# Mutational analysis of a minibinder against sporulation protein YqfC

The target was sporulation protein YqfC: MGRRKRKNKKEENIQPINLKKKVTDILELPKEVVLNLPMISMLGNEEMHIENYKGILEYDSERIKIYTSNGVLKLEGRGLSLKAMTTEEIVIKGTIFRIEFLI

The starting design was a minibinder of 80 residues: HSEKKIRPLVAAARDVNGKKPPQLEVVGSKSDELLEDLADIYIEKYRKAFAGVKPKIDIFIVDEEDYEEAMRKAEEFINQ

Structure prediction before any mutation:
């Protein structure tokens, strides 16, 4: 599992698709508002999608802290992990018990 | 038993040709398994973020006392 040290193969040279811009246009929200604030959506208490995050500060099965322009978003729960991560979005799965905005 | 020690993961990526800005990120965790899984996630994130260029990626999971040396190496890595 931990043998991934580096990947620098030329075969990975595929042009990117800008899906973030398409979503913004569909919602018809001002881009300045969307880009400045984290956008959070949830599927019950088992999955959270966070857009416009700045980074991840702590990553544990019972606690994840995410840095945003509004401050730190602290999640408490059980079985927490990242399902997906891009430069603009993270998806967290697990059981979320508590959400705190540390401003 | 007593609490596990928080260990930093230091993740660095650069474009060999310097066309895209480098990335340097740090995350703390008490779980080695979660850090190893997170390292794989960062690799995939960087491969997508540097699509169309030639990335080099290096990820360190270290003890807290080695953090400053790991950061020094990561900064040297991204400035090559």

All structures and binding outcomes described here were computed, and none was measured in an experiment.

The site centred on target strand residues Ile56 to Asp60, together with Leu82, Met85 and the loop residues Thr86 and Thr87. In the starting model, the binder's second strand paired with the backbone of target Leu57 and Tyr59, while its first helix lay across target Tyr59, Leu82 and Met85. Each trial mutated the best binder so far, called the working design, and was compared with it.

## Trial 1: valine 27 to alanine, lysine 45 to phenylalanine, valine 53 to threonine

Binder Val27 rested against target Ile56 and Glu58, Lys45 lay along target Met85, Thr86 and Thr87, and Val53 grazed target Asn13. Per the model, mutating all three probably lowered affinity sharply. No reliable placement of the binder emerged, and the loss could not be assigned to any one mutation.

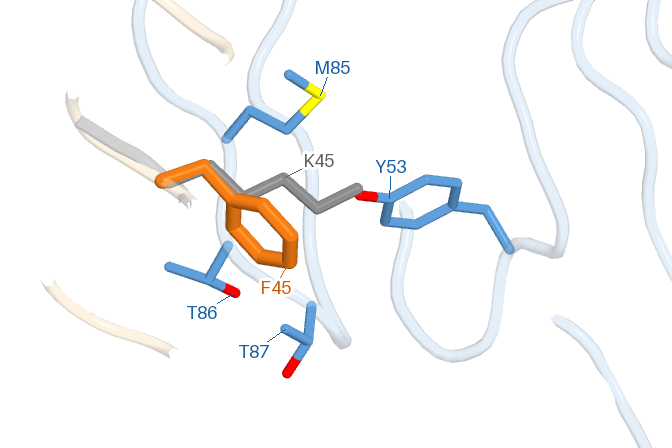
Lysine 45 to phenylalanine is overlaid on the earlier pose, with the old side chain gray, the new one orange, and target Tyr53, Met85, Thr86 and Thr87 blue. Only one of the repeated predictions is pictured each time, with dashes for its possible hydrogen bonds; the description keeps to bonds found in a majority of the models.

## Trial 2: serine 29 to glutamate, leucine 34 to threonine

On the binder's pairing strand, Ser29 hydrogen-bonded to target Asp60 and the Tyr59 backbone, while helix residue Leu34 touched target Tyr59, Asp60 and Ser61. This variant's predicted binding was far weaker than that of the working design. Its pose was unresolved. Glutamate may have been repelled by Asp60, although the threonine could also have contributed.

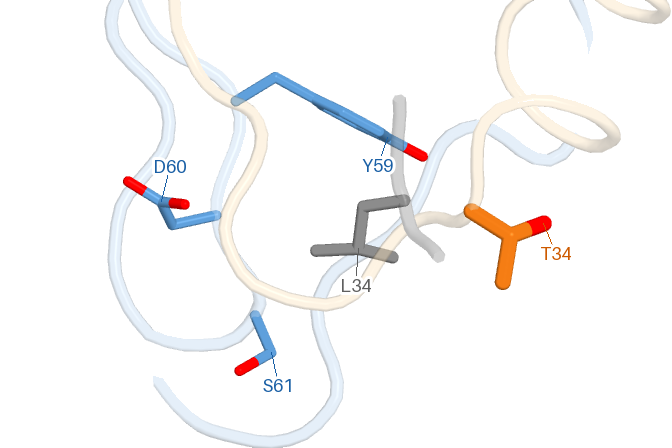
Leucine 34 to threonine is overlaid on the earlier pose beside target Tyr59, Asp60 and Ser61.

## Trial 3: glycine 28 to isoleucine

Binder Gly28 made the backbone hydrogen bonds to target Leu57 and Tyr59. For the isoleucine variant, modelled binding probably deteriorated greatly. No dependable complex was obtained, perhaps because a side chain branching so near the backbone was hard to accommodate where the strands met.

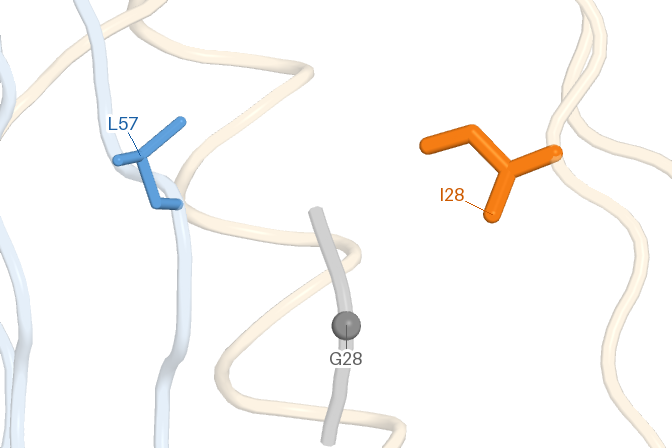
Glycine 28 to isoleucine is shown on the earlier pose with target Leu57.

## Trial 4: isoleucine 41 to tyrosine, isoleucine 43 to glutamate, isoleucine 57 to glutamine

In the binder's first helix, Ile41 met target Leu82 and Met85, whereas Ile43, like Ile57 in its third strand, had no persistent target contact. The model indicated that these mutations probably reduced affinity severely. The binder could not be placed with confidence. Tyrosine may have been too bulky, or the two polar replacements may have destabilised the binder's fold.

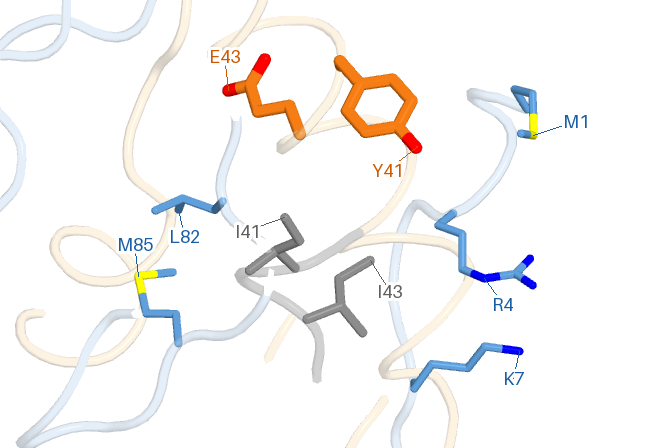
Isoleucine 41 to tyrosine and isoleucine 43 to glutamate appear on the earlier pose with target Met1, Arg4, Lys7, Leu82 and Met85.

## Trial 5: lysine 45 to methionine, valine 53 to threonine, aspartate 66 to glutamate

Binder Lys45 lay against target Met85 to Thr87, loop residue Val53 only brushed target Asn13, and Asp66 in the second helix made no lasting contact. Computed binding was much weaker than for the working design. No clear pose remained. Losing lysine's charged tip may have mattered, but that mutation was not isolated.

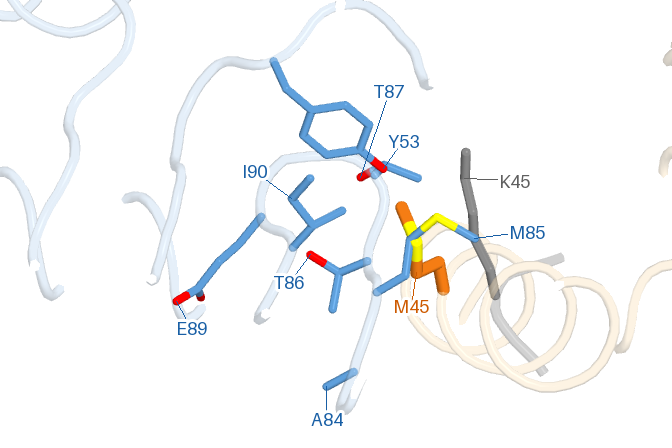
Lysine 45 to methionine is overlaid on the earlier pose near target Tyr53, Met85, Thr86 and Thr87.

## Trial 6: valine 27 to phenylalanine

This mutation enlarged the binder strand residue lying against target Ile56 and Glu58. Binding probably deteriorated markedly in the prediction. The complex was left undefined, suggesting that there was too little room for an aromatic ring beside the paired strands.

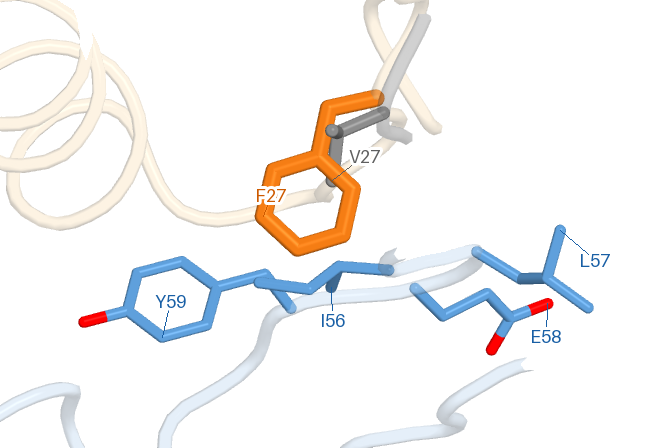
Valine 27 to phenylalanine is shown on the earlier pose alongside target Ile56 to Tyr59.

## Trial 7: serine 29 to aspartate, lysine 30 to threonine, tyrosine 42 to glutamine

Binder Ser29 and the backbone of Lys30 both hydrogen-bonded to target Asp60, with the lysine close to the like-charged target Arg63. Binder Tyr42 touched target Met85. According to the model, the combination probably cut affinity heavily. No credible pose was found. Any relief of repulsion from Arg63 was possibly outweighed by placing a carboxylate beside Asp60 or removing the ring from Met85.

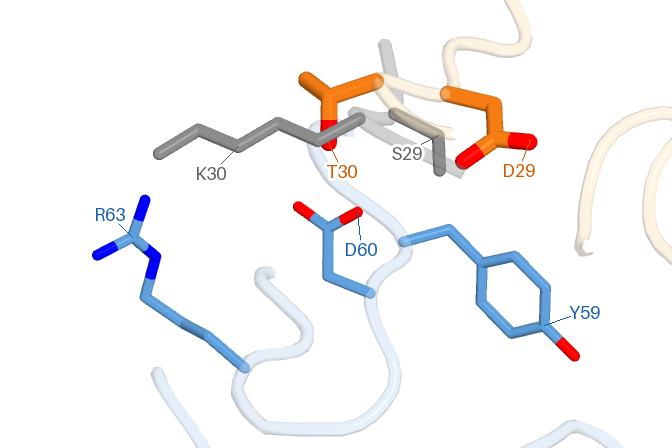
Serine 29 to aspartate and lysine 30 to threonine appear on the earlier pose with target Tyr59, Asp60 and Arg63.

## Trial 8: glycine 28 to leucine

Leucine replaced the binder glycine that paired with target Leu57 and Tyr59. Predicted binding fell far below that of the working design. As with isoleucine, the placement was uncertain, suggesting that bulk here was poorly tolerated in the otherwise unchanged starting sequence.

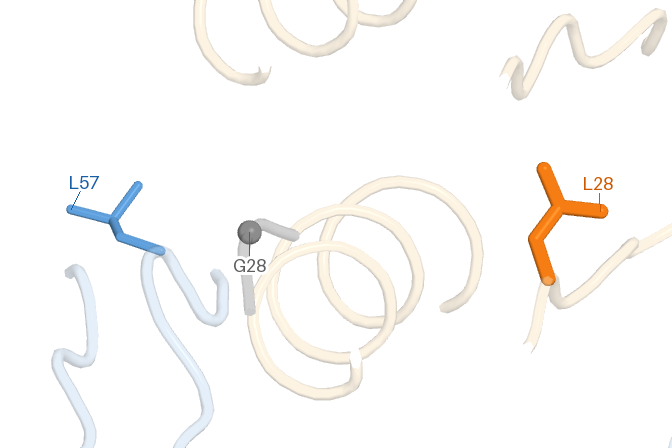
Glycine 28 to leucine is overlaid on the earlier pose beside target Leu57.

## Trial 9: glycine 28 to leucine, valine 53 to threonine

The same strand mutation was combined with replacement of binder Val53, which grazed target Asn13. For this variant, modelled binding probably improved, and it became the working design. The binder adopted a different pose, in which Leu28 kept the backbone bonds to target Leu57 and Tyr59 and Thr53 had no persistent target contact.

Comparison with trial 8 showed that threonine made the difference when Leu28 was present, although the contacts did not explain why. It had not rescued the combinations in trials 1 and 5, so its benefit seemed to depend on context.

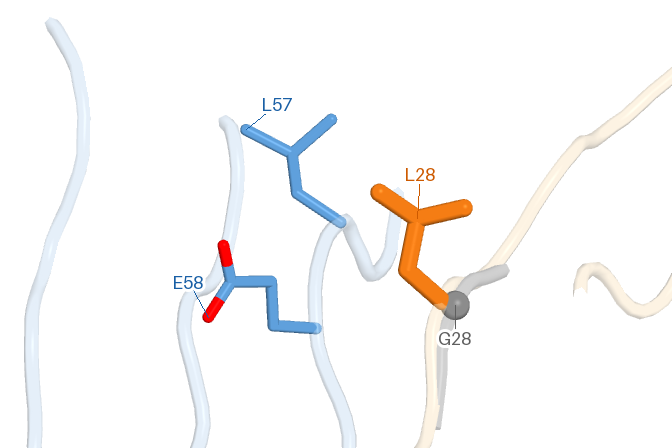
Glycine 28 to leucine is shown with target Leu57 and Glu58.

## Trial 10: serine 29 to tyrosine, lysine 45 to tyrosine

Binder Ser29 retained its bonds to target Tyr59 and Asp60, and Lys45 now hydrogen-bonded to target Tyr53 besides lying along Met85 to Thr87. Per the model, the two tyrosines probably lowered affinity greatly. No trustworthy arrangement resulted. Either ring could have disrupted hydrogen bonds suited to a small serine or a flexible lysine.

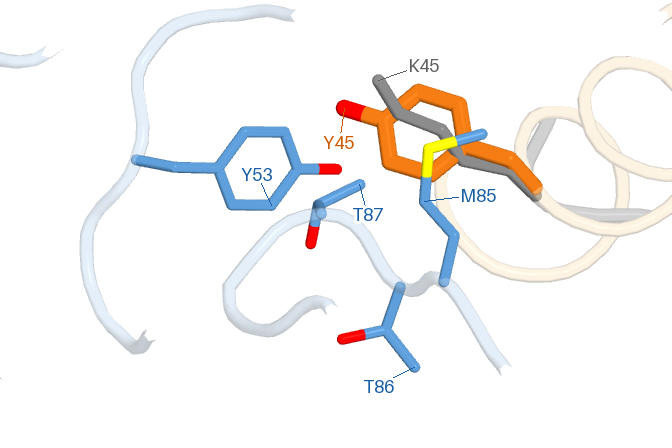
Lysine 45 to tyrosine appears on the earlier pose with target Tyr53, Met85, Thr86 and Thr87.

## Trial 11: valine 26 to proline, leucine 28 to lysine, leucine 34 to methionine

Binder Val26 lightly touched target Ile56 and Leu57, Leu28 paired with the target strand, and Leu34 covered target Tyr59 to Ser61. The variant's computed binding was far weaker than the working design's. The model settled on no pose. Proline lacks a backbone amide hydrogen and may have distorted the strand, but its effect could not be separated from the others.

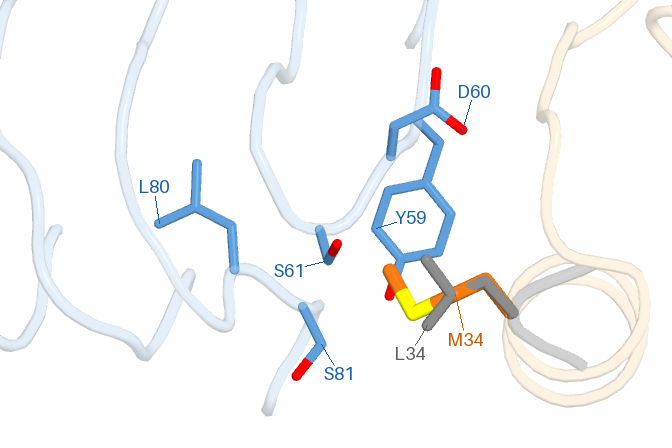
Leucine 34 to methionine is overlaid on the earlier pose near target Tyr59, Asp60 and Ser61.

## Trial 12: serine 29 to arginine

Binder Ser29, the hydrogen-bond partner of target Asp60 and the Tyr59 backbone, was mutated alone. Predicted binding probably deteriorated steeply, and the complex was unresolved. Although arginine could in principle pair with Asp60, the position appeared to favor a short hydroxyl side chain, consistent with the variants carrying glutamate, aspartate or tyrosine there.

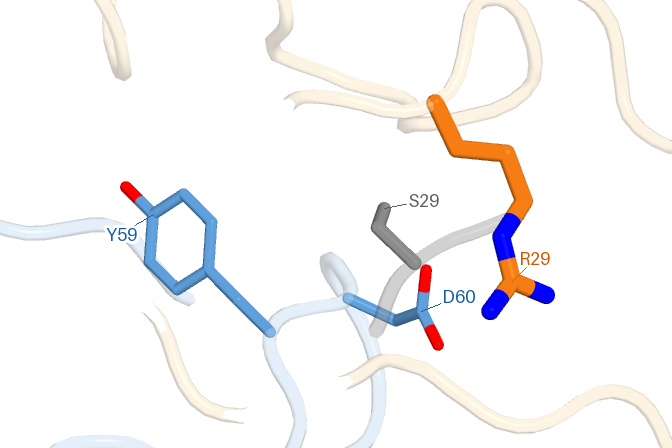
Serine 29 to arginine is shown on the earlier pose with target Tyr59 and Asp60.

## Trial 13: isoleucine 41 to leucine

Binder Ile41 sat against the hydrophobic target residues Leu82 and Met85. The model indicated that leucine probably boosted affinity, and the mutation was carried forward. Leu41 kept both partners, while the pose shifted and binder Leu38 lost a contact with target Leu82. Moving the branch point away from the backbone may have improved the fit or stabilised the helix.

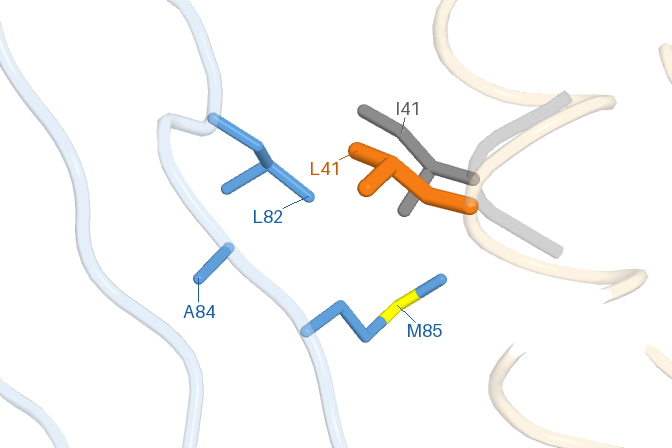
Isoleucine 41 to leucine is shown with target Leu82, Ala84 and Met85.

## Trial 14: proline 21 to asparagine, valine 27 to alanine, leucine 34 to alanine

Binder loop residue Pro21 had no regular target contact, Val27 touched target Ile56 and Glu58, and Leu34 touched target Tyr59 to Ser61. Predicted binding was stronger than that of the working design, so all three mutations were retained.

The pose changed again, with Ala27 contacting only Ile56 and Ala34 only Tyr59. In this arrangement, binder Leu28 lay against Leu19, Lys20 and Val23 of a target helix. Smaller side chains may have let the binder settle differently, or removing proline may have relaxed the loop, but no variant separated these effects.

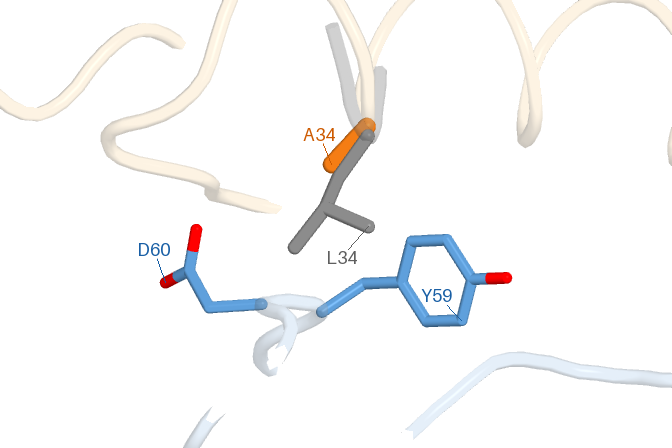
Leucine 34 to alanine is shown with target Tyr59 and Asp60, the old binder being laid onto the new pose.

## Trial 15: alanine 34 to isoleucine

This mutation returned bulk to binder position 34, where alanine touched target Tyr59. Modelled binding probably worsened by a wide margin. No reliable pose was recovered. Isoleucine may have crowded Tyr59 and, like the threonine tried earlier, it suits a helix less well than alanine or leucine.

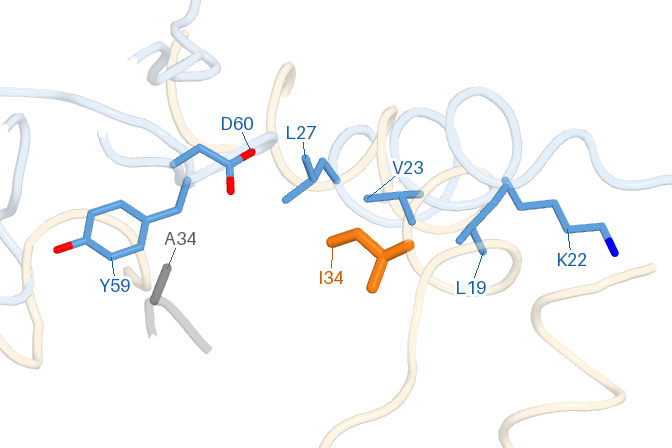
Alanine 34 to isoleucine appears on the earlier pose with target Leu19, Lys22, Val23, Leu27, Tyr59 and Asp60.

## Trial 16: leucine 28 to tyrosine, leucine 41 to tyrosine

Binder Leu28 both paired with the target strand and touched the target helix, while Leu41 met target Leu82 and Met85. Per the model, the tyrosines probably reduced affinity drastically. The binder took up another pose, with Tyr28 bonding through its backbone to target Ile56 and Tyr41 resting on target Leu57, Tyr67 and Val72. The altered strand pairing suggested that one or both rings did not fit the leucine sites.

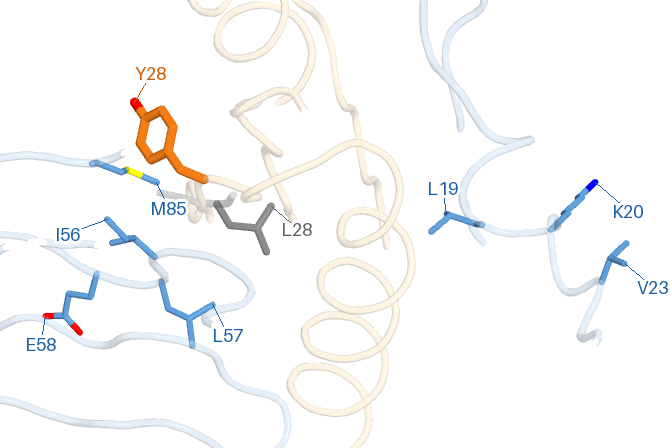
Leucine 28 to tyrosine is shown with target Leu19, Lys20, Val23 and Ile56 to Glu58.

## Trial 17: serine 31 to valine

Binder Ser31, in the loop after the pairing strand, made only glancing contact with target Asp60. The valine variant's predicted binding was much weaker than the working design's, and its placement was uncertain. So slight a contact did not explain the loss, which may instead have reflected a change in loop shape.

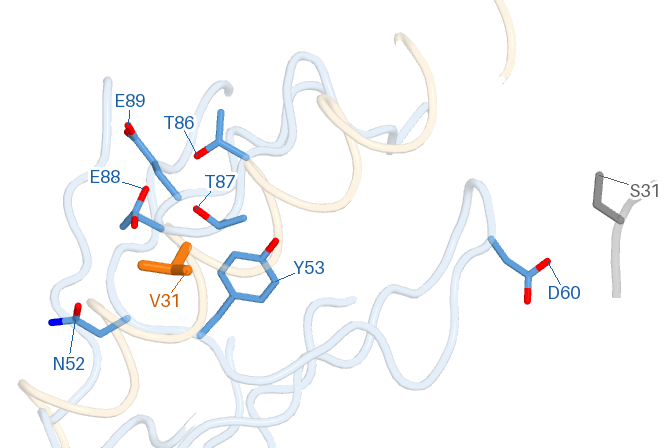
Serine 31 to valine is overlaid on the earlier pose with target Asn52, Tyr53, Asp60 and Thr86 to Glu89.

## Trial 18: leucine 38 to arginine, leucine 41 to lysine, glutamate 68 to lysine

Binder Leu38 touched target Tyr59, Leu41 met target Leu82 and Met85, and Glu68 in the second helix formed a salt bridge with target Lys22. For this variant, computed binding probably deteriorated severely. No well-defined complex remained. Burying charges against hydrophobic residues and turning a salt bridge into a repulsion were both plausible causes.

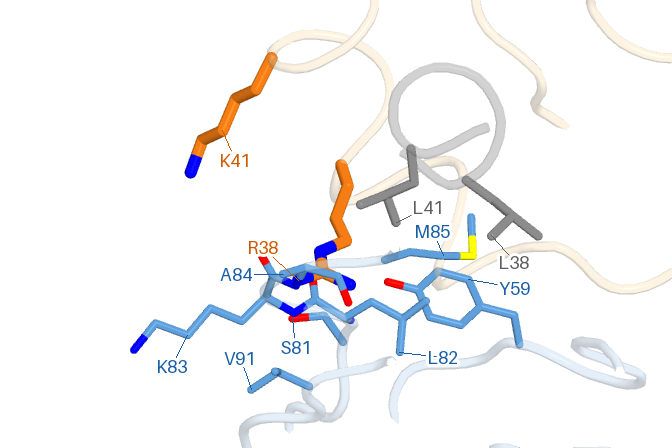
Leucine 38 to arginine and leucine 41 to lysine appear on the earlier pose near target Tyr59, Leu82 and Met85.

## The final design and the preferences of the site

The best design overall came from trial 14: HSEKKIRPLVAAARDVNGKKNPQLEVALSKSDEALEDLADLYIEKYRKAFAGTKPKIDIFIVDEEDYEEAMRKAEEFINQ

It differed from the start by carrying Asn21, Ala27, Leu28, Ala34, Leu41 and Thr53. Its predicted binding was far stronger than the starting design's, and its interface was modelled with confidence.

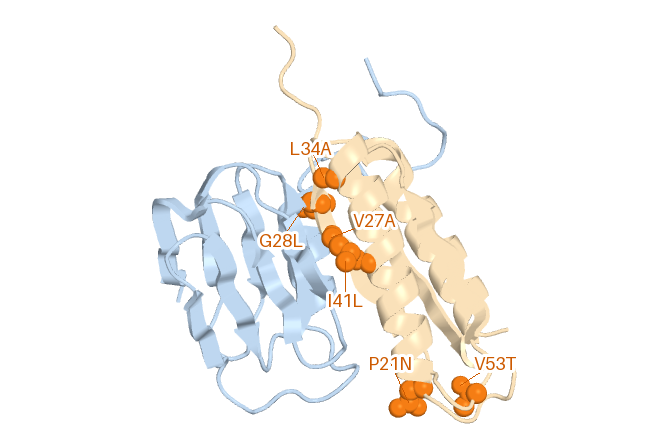
The whole final complex is shown with the target pale blue, the binder pale orange, and side chains that differ from the start as orange spheres.

The predictions favored a binder strand paired through position 28 with target Leu57 and Tyr59, followed by Ser29 and the Lys30 backbone bonding to target Asp60. Leucine suited position 28 when accompanied by Thr53. Small side chains at binder positions 27 and 34 were favored as a set with Asn21.

Along the binder's first helix, the preferred arrangement placed Asp37 and Leu38 against target Tyr59, leucine at position 41 against target Leu82 and Met85, and Tyr42 against Met85. The long side chain of binder Lys45 ran beside target Met85 to Thr87 and hydrogen-bonded to target Tyr53. Binder Pro8, Val26, Leu28, Glu64 and Tyr67 together covered the target helix around Leu19 and Val23, with the acidic Glu68 opposite target Lys22.

The predictions disfavored phenylalanine at binder position 27, isoleucine at 28, arginine at 29, valine at 31 and isoleucine at 34, each tested alone. Combined mutations argued less directly against proline in the pairing strand, other replacements of Ser29 or Lys45, tyrosine at positions 28 and 41, and positive charge at positions 38, 41 and 68.